# Reshaping a minibinder against ribosomal protein uL6

The target is uL6, a protein of the archaeal large ribosomal subunit.

Target sequence: MASNALSMEVEIPQGIEVTVTGDTVSVKGPKGTVSRTFMGTGLKFASKDGKITIKSAASKKNTRAVAGTVSSHIKSLITGVTDGYTSKLKLVYSHFPMTIKTQGKELVIENFLGEHNPRKAKIIGDSKVEVKGQILTVTGNGRESVGQTAANIEQATRILDRDHRVFQDGIYLIERNGVPVK

Starting binder: MTEEEAKARMEVLAKQLQRTDDEDERQRIYDEMRELFAYFPGKGGAVIMDENGEPHFHPRNPEDQ

Modelled complex:
């Protein structure tokens, strides 16, 4: 029955295993395992009967907004281990034959604008980088990891001391986690 | 030289770069790679190294500015 208590649920799809340890929600699925800790929310989490429940003793405006945000993050974890996340960037290059390679947890871009020092972007989490034509695709299970990896790549080729109307080389984000950027 | 031959040469040069530490020699290799751009409609491109360390030249699309 309705008191002022808050209760929200997130459905757990078949084939997805959820483990709750205190404020940490861990989700395991076909594409791997991801987890997130929700500290300081005042919310209680449980996994039962194919659902994740999010509860609080109070249903104030602020508490409901926090719970909604947390619910969205949990759904993102489920999506990450089910379908995965993808960000895409466009390779723009001109007169300098740059080389792009992965070394460990870094994407290395050599000869960018003829520079002697390579530009480097950290690859976050389980993210992977693939190139097909002029499209660089970042994939992974973590929404934030994929987004941050794509951002790191774009930032690595940012031209700071030149007129961008003349020097347009770079690797530019065109899709962030399934949503076009332009 | 054909575009196909230029692509093959580009990839040989990119592989040589992986084993070349001398800055003067690296610059000579980059200069030859830039000269090879003339054989491609887009007059440019980039080399992508795959997981096996093999180079793949991706020519610039001529419809890009």
């Amino acid at each position: 029955m309705a008191s002022n208590a808050l209760s929200m649920e997130v459905e757990i799809p078949q084939g997805i295993e959820v483990t709750v340890t205190g404020d940490t929600v861990s989700v395991k699925g076909p594409k791997g395992t991801v987890s997130r800790t929700f500290m300081g929310t005042g919310l209680k989490f449980a996994s039962k009967d194919g659902k994740i429940t999010i509860k609080s003793a109070a249903s104030k405006k602020n508490t409901r907004a926090v719970a909604g945000t947390v619910s969205s993050h949990i759904k993102s974890l489920i999506t990450g281990v089910t379908d995965g996340y993808t960000s895409k960037l466009k390779l723009v290059y001109s007169h300098f034959p740059m080389t792009i390679k992965t070394q460990g947890k870094e994407l290395v871009i050599e000869n960018f604008l003829g520079e002697h020092n390579p530009r480097k972007a950290k690859i976050i989490g389980d993210s992977k980088v693939e190139v097909k034509g002029q499209i660089l695709t970042v994939t992974g299970n973590g929404r934030e990891s994929v987004g941050q990896t794509a951002a790191n790549i774009e930032q690595a080729t940012r031209i700071l001391d030149r007129d961008h109307r003349v020097f347009q080389d770079g690797i530019y984000l065109i899709e962030r986690n399934g949503v076009p950027v332009k | 030289m054909t575009e196909e031959e230029a692509k093959a040469r580009m990839e040989v040069l990119a592989k040589q770069l992986q084993r070349t530490d001398d800055e003067d020699e690296r610059q000579r290799i980059y200069d030859e790679m830039r000269e090879l751009f003339a054989y491609f409609p887009g007059k440019g491109g980039a080399v992508i190294m795959d997981e096996n360390g093999e180079p793949h030249f991706h020519p610039r699309n001529p419809e890009d500015q």

The site comprises a target loop, Tyr93 to Met98, the following strand through Thr102, and nearby residues including Glu110, Val131 and Gln134. The 65-residue binder pairs its first strand with target Met98 and Ile100 through backbone hydrogen bonds, and lays its second helix against the loop. Below, residues numbered 90 or higher always belong to the target, and lower numbers to the binder.

All structures and outcomes here are computed, so real binding may differ.

## 1. Glu23Lys, Phe37Met, Ile48Met and Pro59Ala

These substitutions yield a binder predicted to grip the target less firmly than the starting design. Lys23 loses the glutamate's hydrogen bond to His116. In the second helix, Met37 reaches only Pro97, whereas the phenylalanine also covers His95 and Phe96. Met48 keeps the old contacts, and position 59 remains peripheral. The lost ring may matter, but its effect is not isolated.

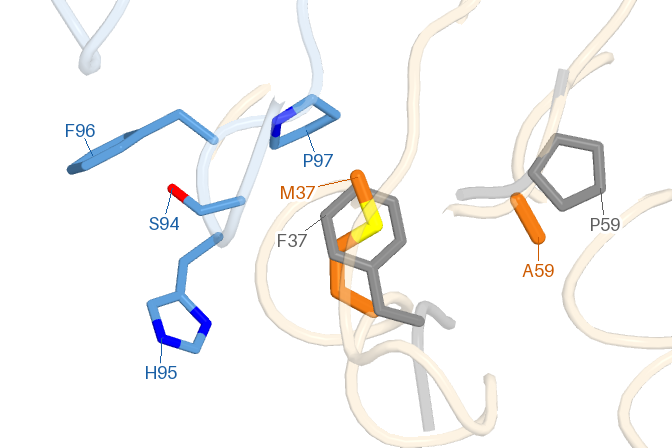
Phe37Met and Pro59Ala near target Ser94 to Pro97, with old side chains gray, new ones orange and target residues blue. Each close-up shows one of several predicted models, with close polar atoms joined by dashes; some don't hold up in repeat predictions, and the text doesn't count them.

## 2. Ala46Val

For this mutant, binding probably stays about the same. On the first strand, alanine packs against Tyr93 and Met98, while valine meets Leu91, Met98 and Ile100. His58 and Arg60 lose their hydrogen bonds to Tyr93, perhaps offsetting the added hydrophobic contact. The starting design stays.

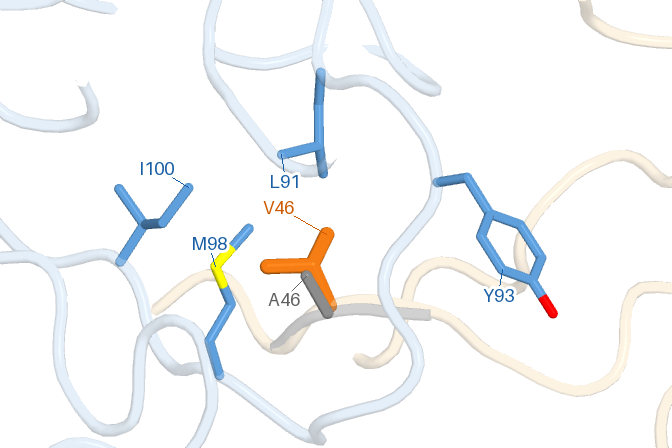
Ala46Val among target Leu91, Tyr93, Met98 and Ile100.

## 3. Gln18Asp

With Gln18Asp in place, the binder is expected to bind much as before. This first-helix position trades a hydrogen bond to Lys101 for a salt bridge. Water competes for surface charges, which may explain why the pairing adds nothing. Gln18 stays.

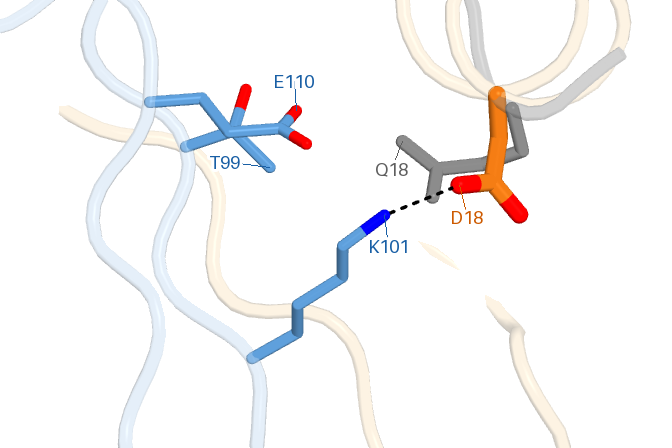
Gln18Asp near target Thr99, Lys101 and Glu110.

## 4. Gly44Leu

If Gly44Leu were made, binding would probably be severely compromised. Gly44, in the loop before the first strand, only grazes Ser94, and the mutant has no reliable modelled complex. Leucine may be too bulky here, so the design is unchanged.

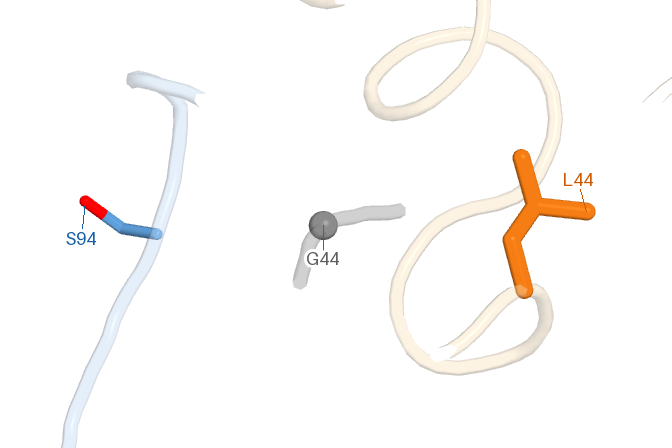
Gly44Leu beside target Ser94, overlaid on the earlier design's pose.

## 5. Val47Ile

Modelling Val47Ile suggests better binding. Both residues form backbone hydrogen bonds with Met98 and Ile100, but isoleucine also packs against Thr99. It retains the beta branching that suits a strand, and its extra carbon plausibly fills a small gap. This becomes the best design so far.

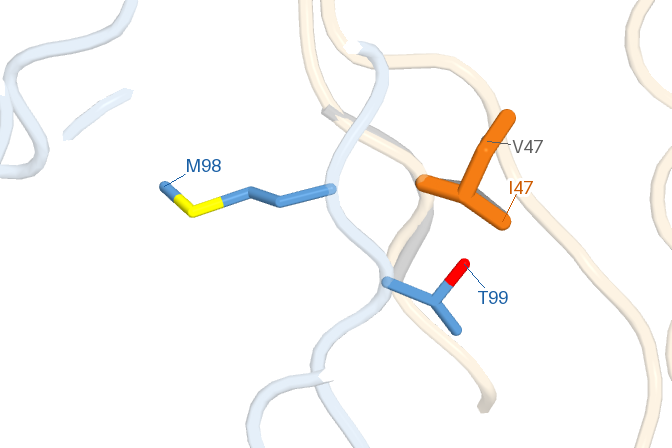
Val47Ile beside target Met98 and Thr99.

## 6. Tyr30Gly, Gly45Met, Ile47Asn and Pro59Ile

This set yields a binder predicted to grip far less firmly than the best design so far. No dependable complex emerges. It removes the Tyr30 ring from Asn111, makes position 47 polar, and adds bulk at Gly45, close to the target loop. Any of these, or the change at peripheral Pro59, could be responsible. None is kept.

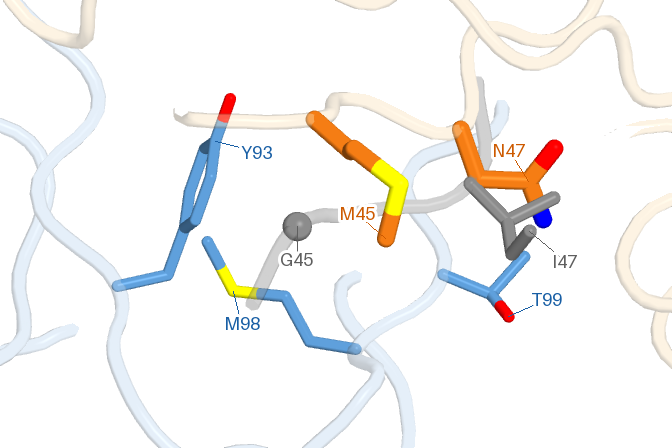
Ile47Asn and Gly45Met near target Tyr93, Met98 and Thr99, overlaid on the earlier design's pose.

## 7. Met10Phe

For the Met10Phe mutant, binding probably deteriorates. Met10, in the first helix, has no stable target contact, and phenylalanine merely brushes Pro97. The contacts do not explain the decline. Met10 stays.

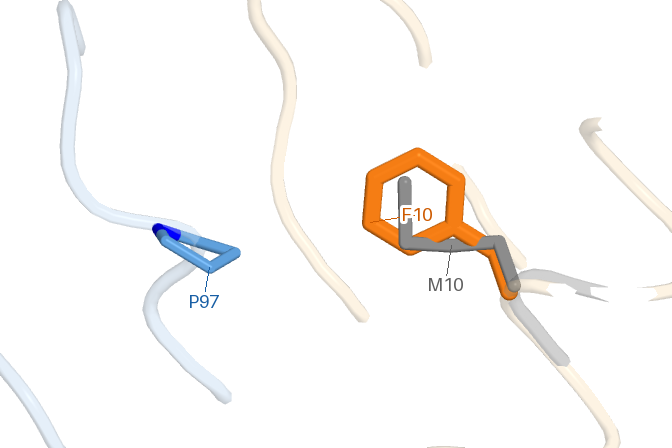
Met10Phe near target Pro97.

## 8. Leu17Tyr

With Leu17Tyr in place, the binder is expected to bind much more loosely. This first-helix side chain shifts from grazing Thr99 to grazing Glu110. Gln18 and Tyr30 gain contacts, while Phe37 leaves His95. That hardly accounts for so large a drop, though the ring might disturb the binder's own packing. Leu17 stays.

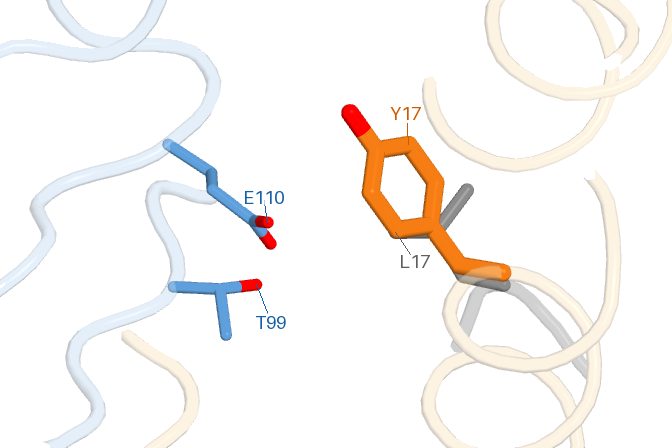
Leu17Tyr near target Thr99 and Glu110.

## 9. Gly44Ala, Ala46Val, Met49Glu and Pro55Tyr

If these substitutions were made, binding would probably improve. Ala44 packs against Tyr93 and Ser94, apparently fitting where leucine may not. Val46 adds Ile100 to alanine's contacts. Glu49 gives up methionine's contact with Thr99, but keeps the strand pairing and Lys101 packing and gains a hydrogen bond to the Thr102 backbone.

On the second strand, Pro55 has no lasting contact, whereas Tyr55 lies against Thr99 and Lys101 and hydrogen-bonds to the lysine. Tyrosine suits such a surface, offering both a flat ring and a polar tip. Elsewhere, Tyr30 gains a hydrogen bond to Thr99, while Gln18 releases Lys101 and Phe37 leaves His95.

No single substitution can take the credit, and Ala46Val alone was neutral earlier. All four enter the best design so far.

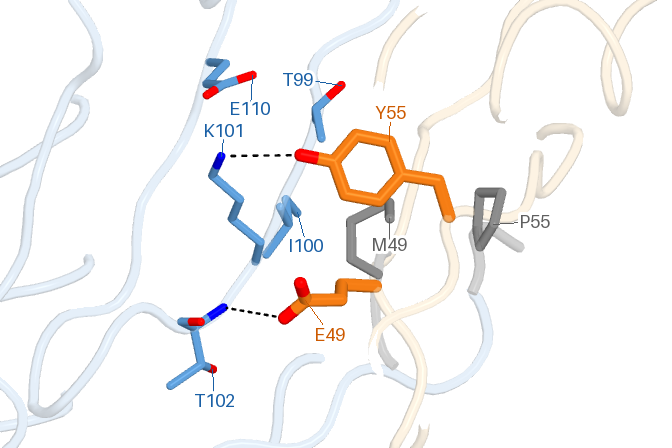
Met49Glu and Pro55Tyr near target Thr99 to Thr102 and Glu110.

## 10. Gln27Gly, Phe37Leu, Lys43Pro and Arg60Gln

Modelling this mutant suggests much poorer binding. Leu37 touches His95 instead of Phe96 and Pro97, Gln60 loses arginine's hydrogen bond to the Tyr93 backbone, and Gly27 may destabilize the second helix. Pro43 gains contacts with Ser94 and His95, but Glu49 comes away from the target strand. The cause cannot be singled out, and the set is dropped.

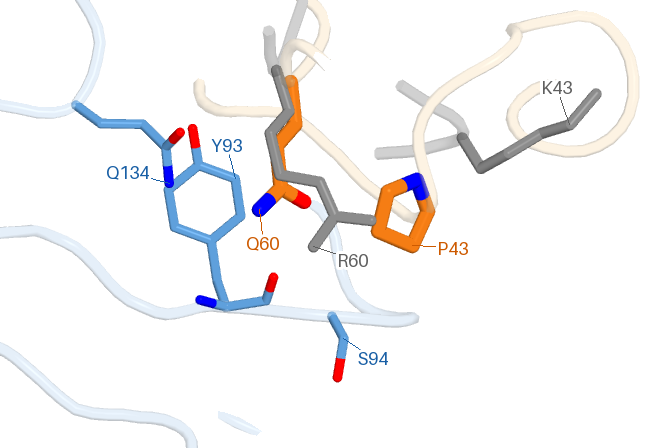
Arg60Gln and Lys43Pro near target Tyr93, Ser94 and Gln134.

## 11. Tyr30Phe, Phe37Tyr, Glu49Lys and Tyr55Gln

These substitutions yield a binder expected to grip far less firmly than the best design so far. Phe30 lacks the hydroxyl that bonds to Thr99, and Tyr37 swaps Phe96 for His95. Lys49 loses the Thr102 bond and brings positive charge near Lys101, while Gln55 only skims Thr99 and Lys101. Together these losses plausibly loosen the hold on the target strand. None is kept.

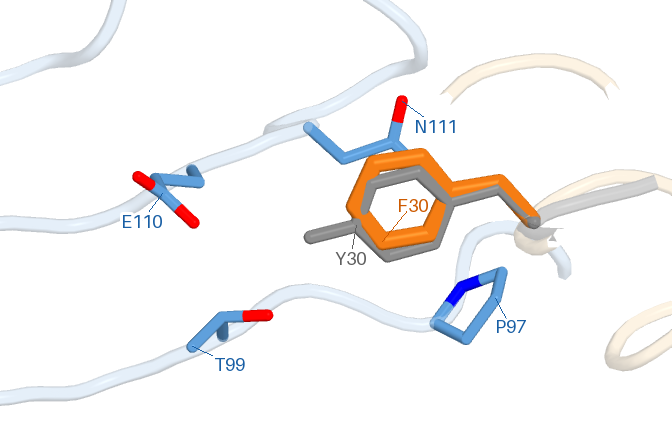
Tyr30Phe near target Pro97, Thr99, Glu110 and Asn111.

## 12. Arg60Lys

For the Arg60Lys mutant, binding probably persists about unchanged. In this loop near the binder's end, lysine loses contact with Gln134 but still packs against Tyr93 and bonds to its backbone. Either long, positive side chain seems adequate. Arg60 stays.

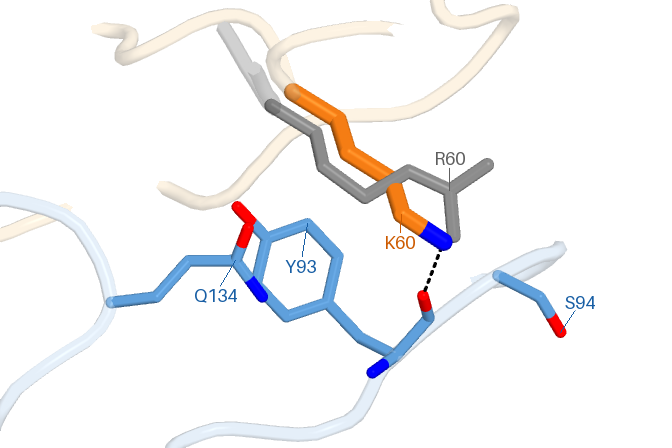
Arg60Lys near target Tyr93, Ser94 and Gln134.

## 13. Phe37Trp

With Phe37Trp in place, the binder is predicted to bind more loosely. Tryptophan adds His95 to the contacts with Phe96 and Pro97, but Ala44 loses Ser94, Ile47 loses a contact with Pro97, and Glu49 loses its Thr102 bond. The larger ring may nudge the neighboring strand out of position. Phe37 stays.

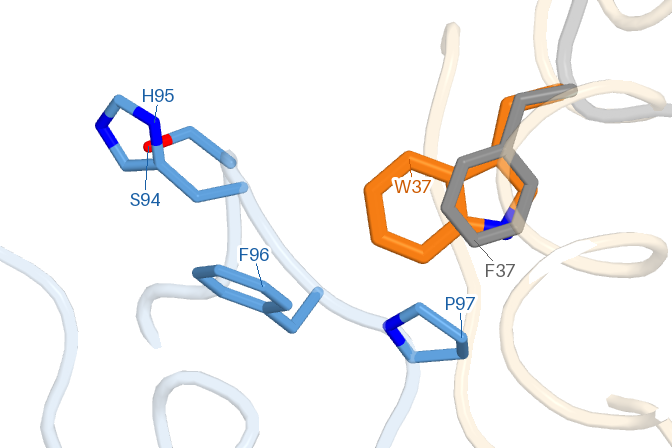
Phe37Trp against target Ser94 to Pro97.

## 14. Lys7Leu, Arg34Glu, Ala44Gly and Asn61Asp

If this set were introduced, binding would probably be compromised. In the second helix, Glu34 loses arginine's packing with Phe96 and its hydrogen bond to the His95 backbone. Gly44 gives up alanine's packing against Tyr93 and Ser94. Positions 7 and 61 have little or no contact, so the first two changes are likelier causes. The set is dropped.

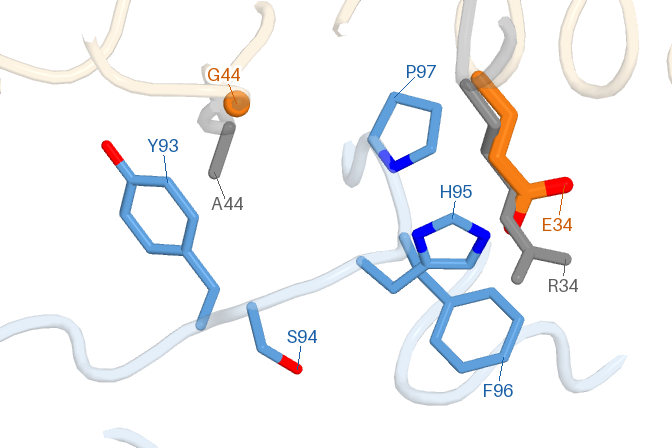
Arg34Glu and Ala44Gly beside target Tyr93 to Pro97.

## 15. Gln27His, Phe37Asn, Val46Ser and Asn61Tyr

Modelling this mutant suggests far poorer binding, with no trustworthy complex. Positions 27 and 61 are marginal to the interface, but Phe37 normally covers Phe96 and Pro97, and Val46 meets Tyr93, Met98 and Ile100. Small polar replacements probably suit these hydrophobic patches poorly. None is kept.

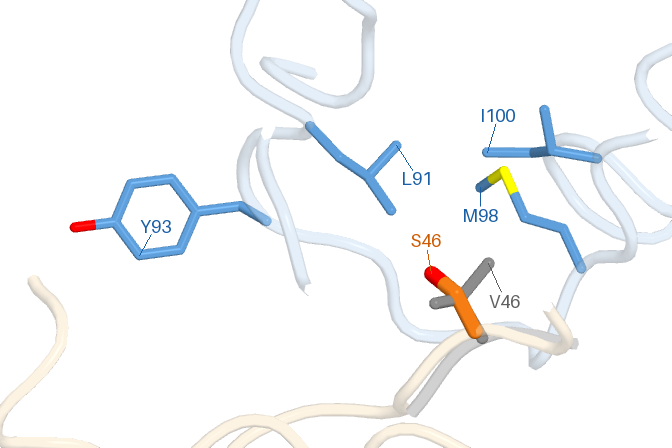
Val46Ser near target Leu91, Tyr93, Met98 and Ile100, overlaid on the earlier design's pose.

## 16. Glu23Pro

Glu23Pro yields a binder predicted to grip about as firmly as the best design so far. Neither residue has a stable target contact in this background. The position lies at the start of the second helix, where proline is often tolerated. Glu23 stays.

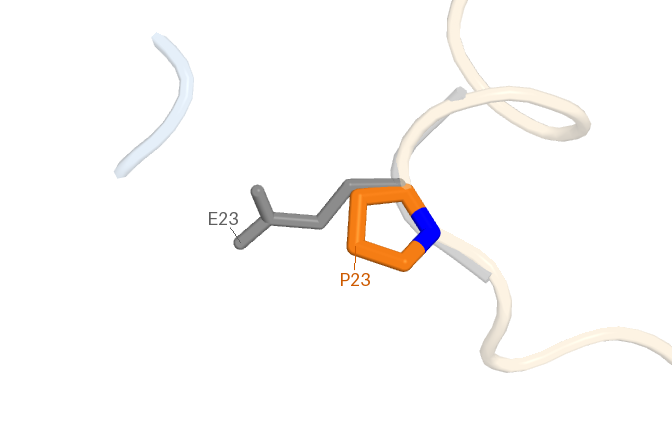
Glu23Pro, with no target residue close enough to draw.

## 17. Arg26Ser, Ala44Gly, Ile47Leu and Ile48Phe

For this mutant, binding probably deteriorates sharply. Ser26 loses the salt bridge to Glu110, and Gly44 only grazes Tyr93 and Ser94. Leu47 keeps the backbone pairing but loses packing against Pro97 and Thr99. Phe48 extends beyond Val131 to Ile100, Val129 and Glu130, apparently without compensating. The set is dropped.

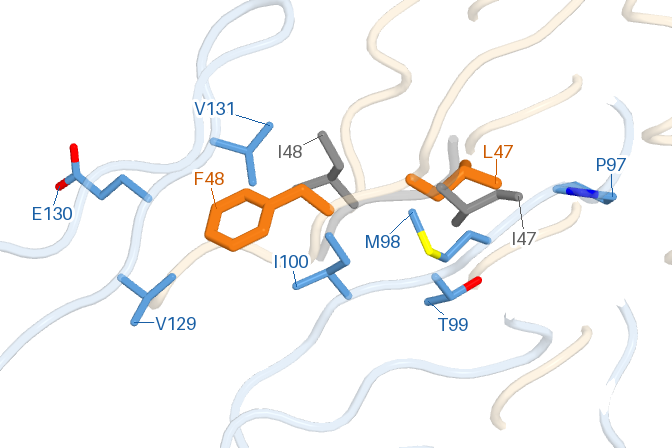
Ile47Leu and Ile48Phe near target Pro97 to Ile100 and Val129 to Val131.

## What this target asks of a binder

The best design overall is mutant 9, carrying Gly44Ala, Ala46Val, Val47Ile, Met49Glu and Pro55Tyr. It is predicted to bind far better than the start, with a confidently modelled interface.

Final binder: MTEEEAKARMEVLAKQLQRTDDEDERQRIYDEMRELFAYFPGKAGVIIEDENGEYHFHPRNPEDQ

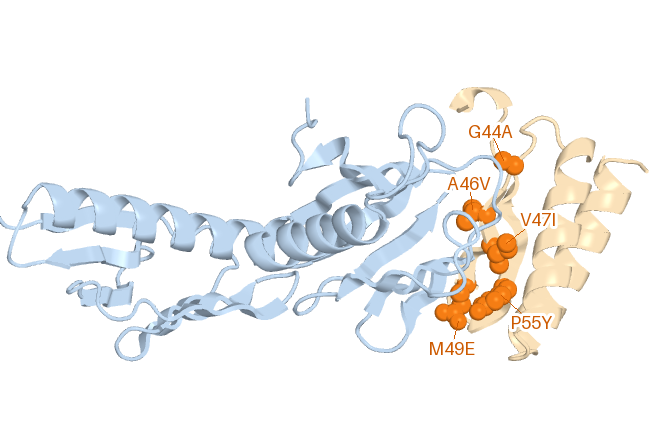
The final complex, with the target pale blue, the binder pale orange and substituted side chains as orange spheres.

The predictions favor a binder strand paired with target Met98 and Ile100, with modest hydrophobic side chains at 46 to 48. Isoleucine at 47 is the only individually demonstrated gain. A small residue at 44, glutamate at 49 and tyrosine at 55 are favored as part of a group, covering Tyr93 and Ser94 at one end and Thr99 to Thr102 at the other.

On the second helix, the models favor keeping Phe37 and Arg34 against the target loop, Tyr30 bonded to Thr99, and Arg26 paired with Glu110, though evidence for the last three comes from combined substitutions. Position 60 accepts arginine or lysine beside Tyr93.

The predictions argue against leucine at 44, tryptophan at 37 and aromatic rings at 10 or 17, and more tentatively against polar residues at 37, 46 or 47. Added contacts seem useful only when the existing fit survives.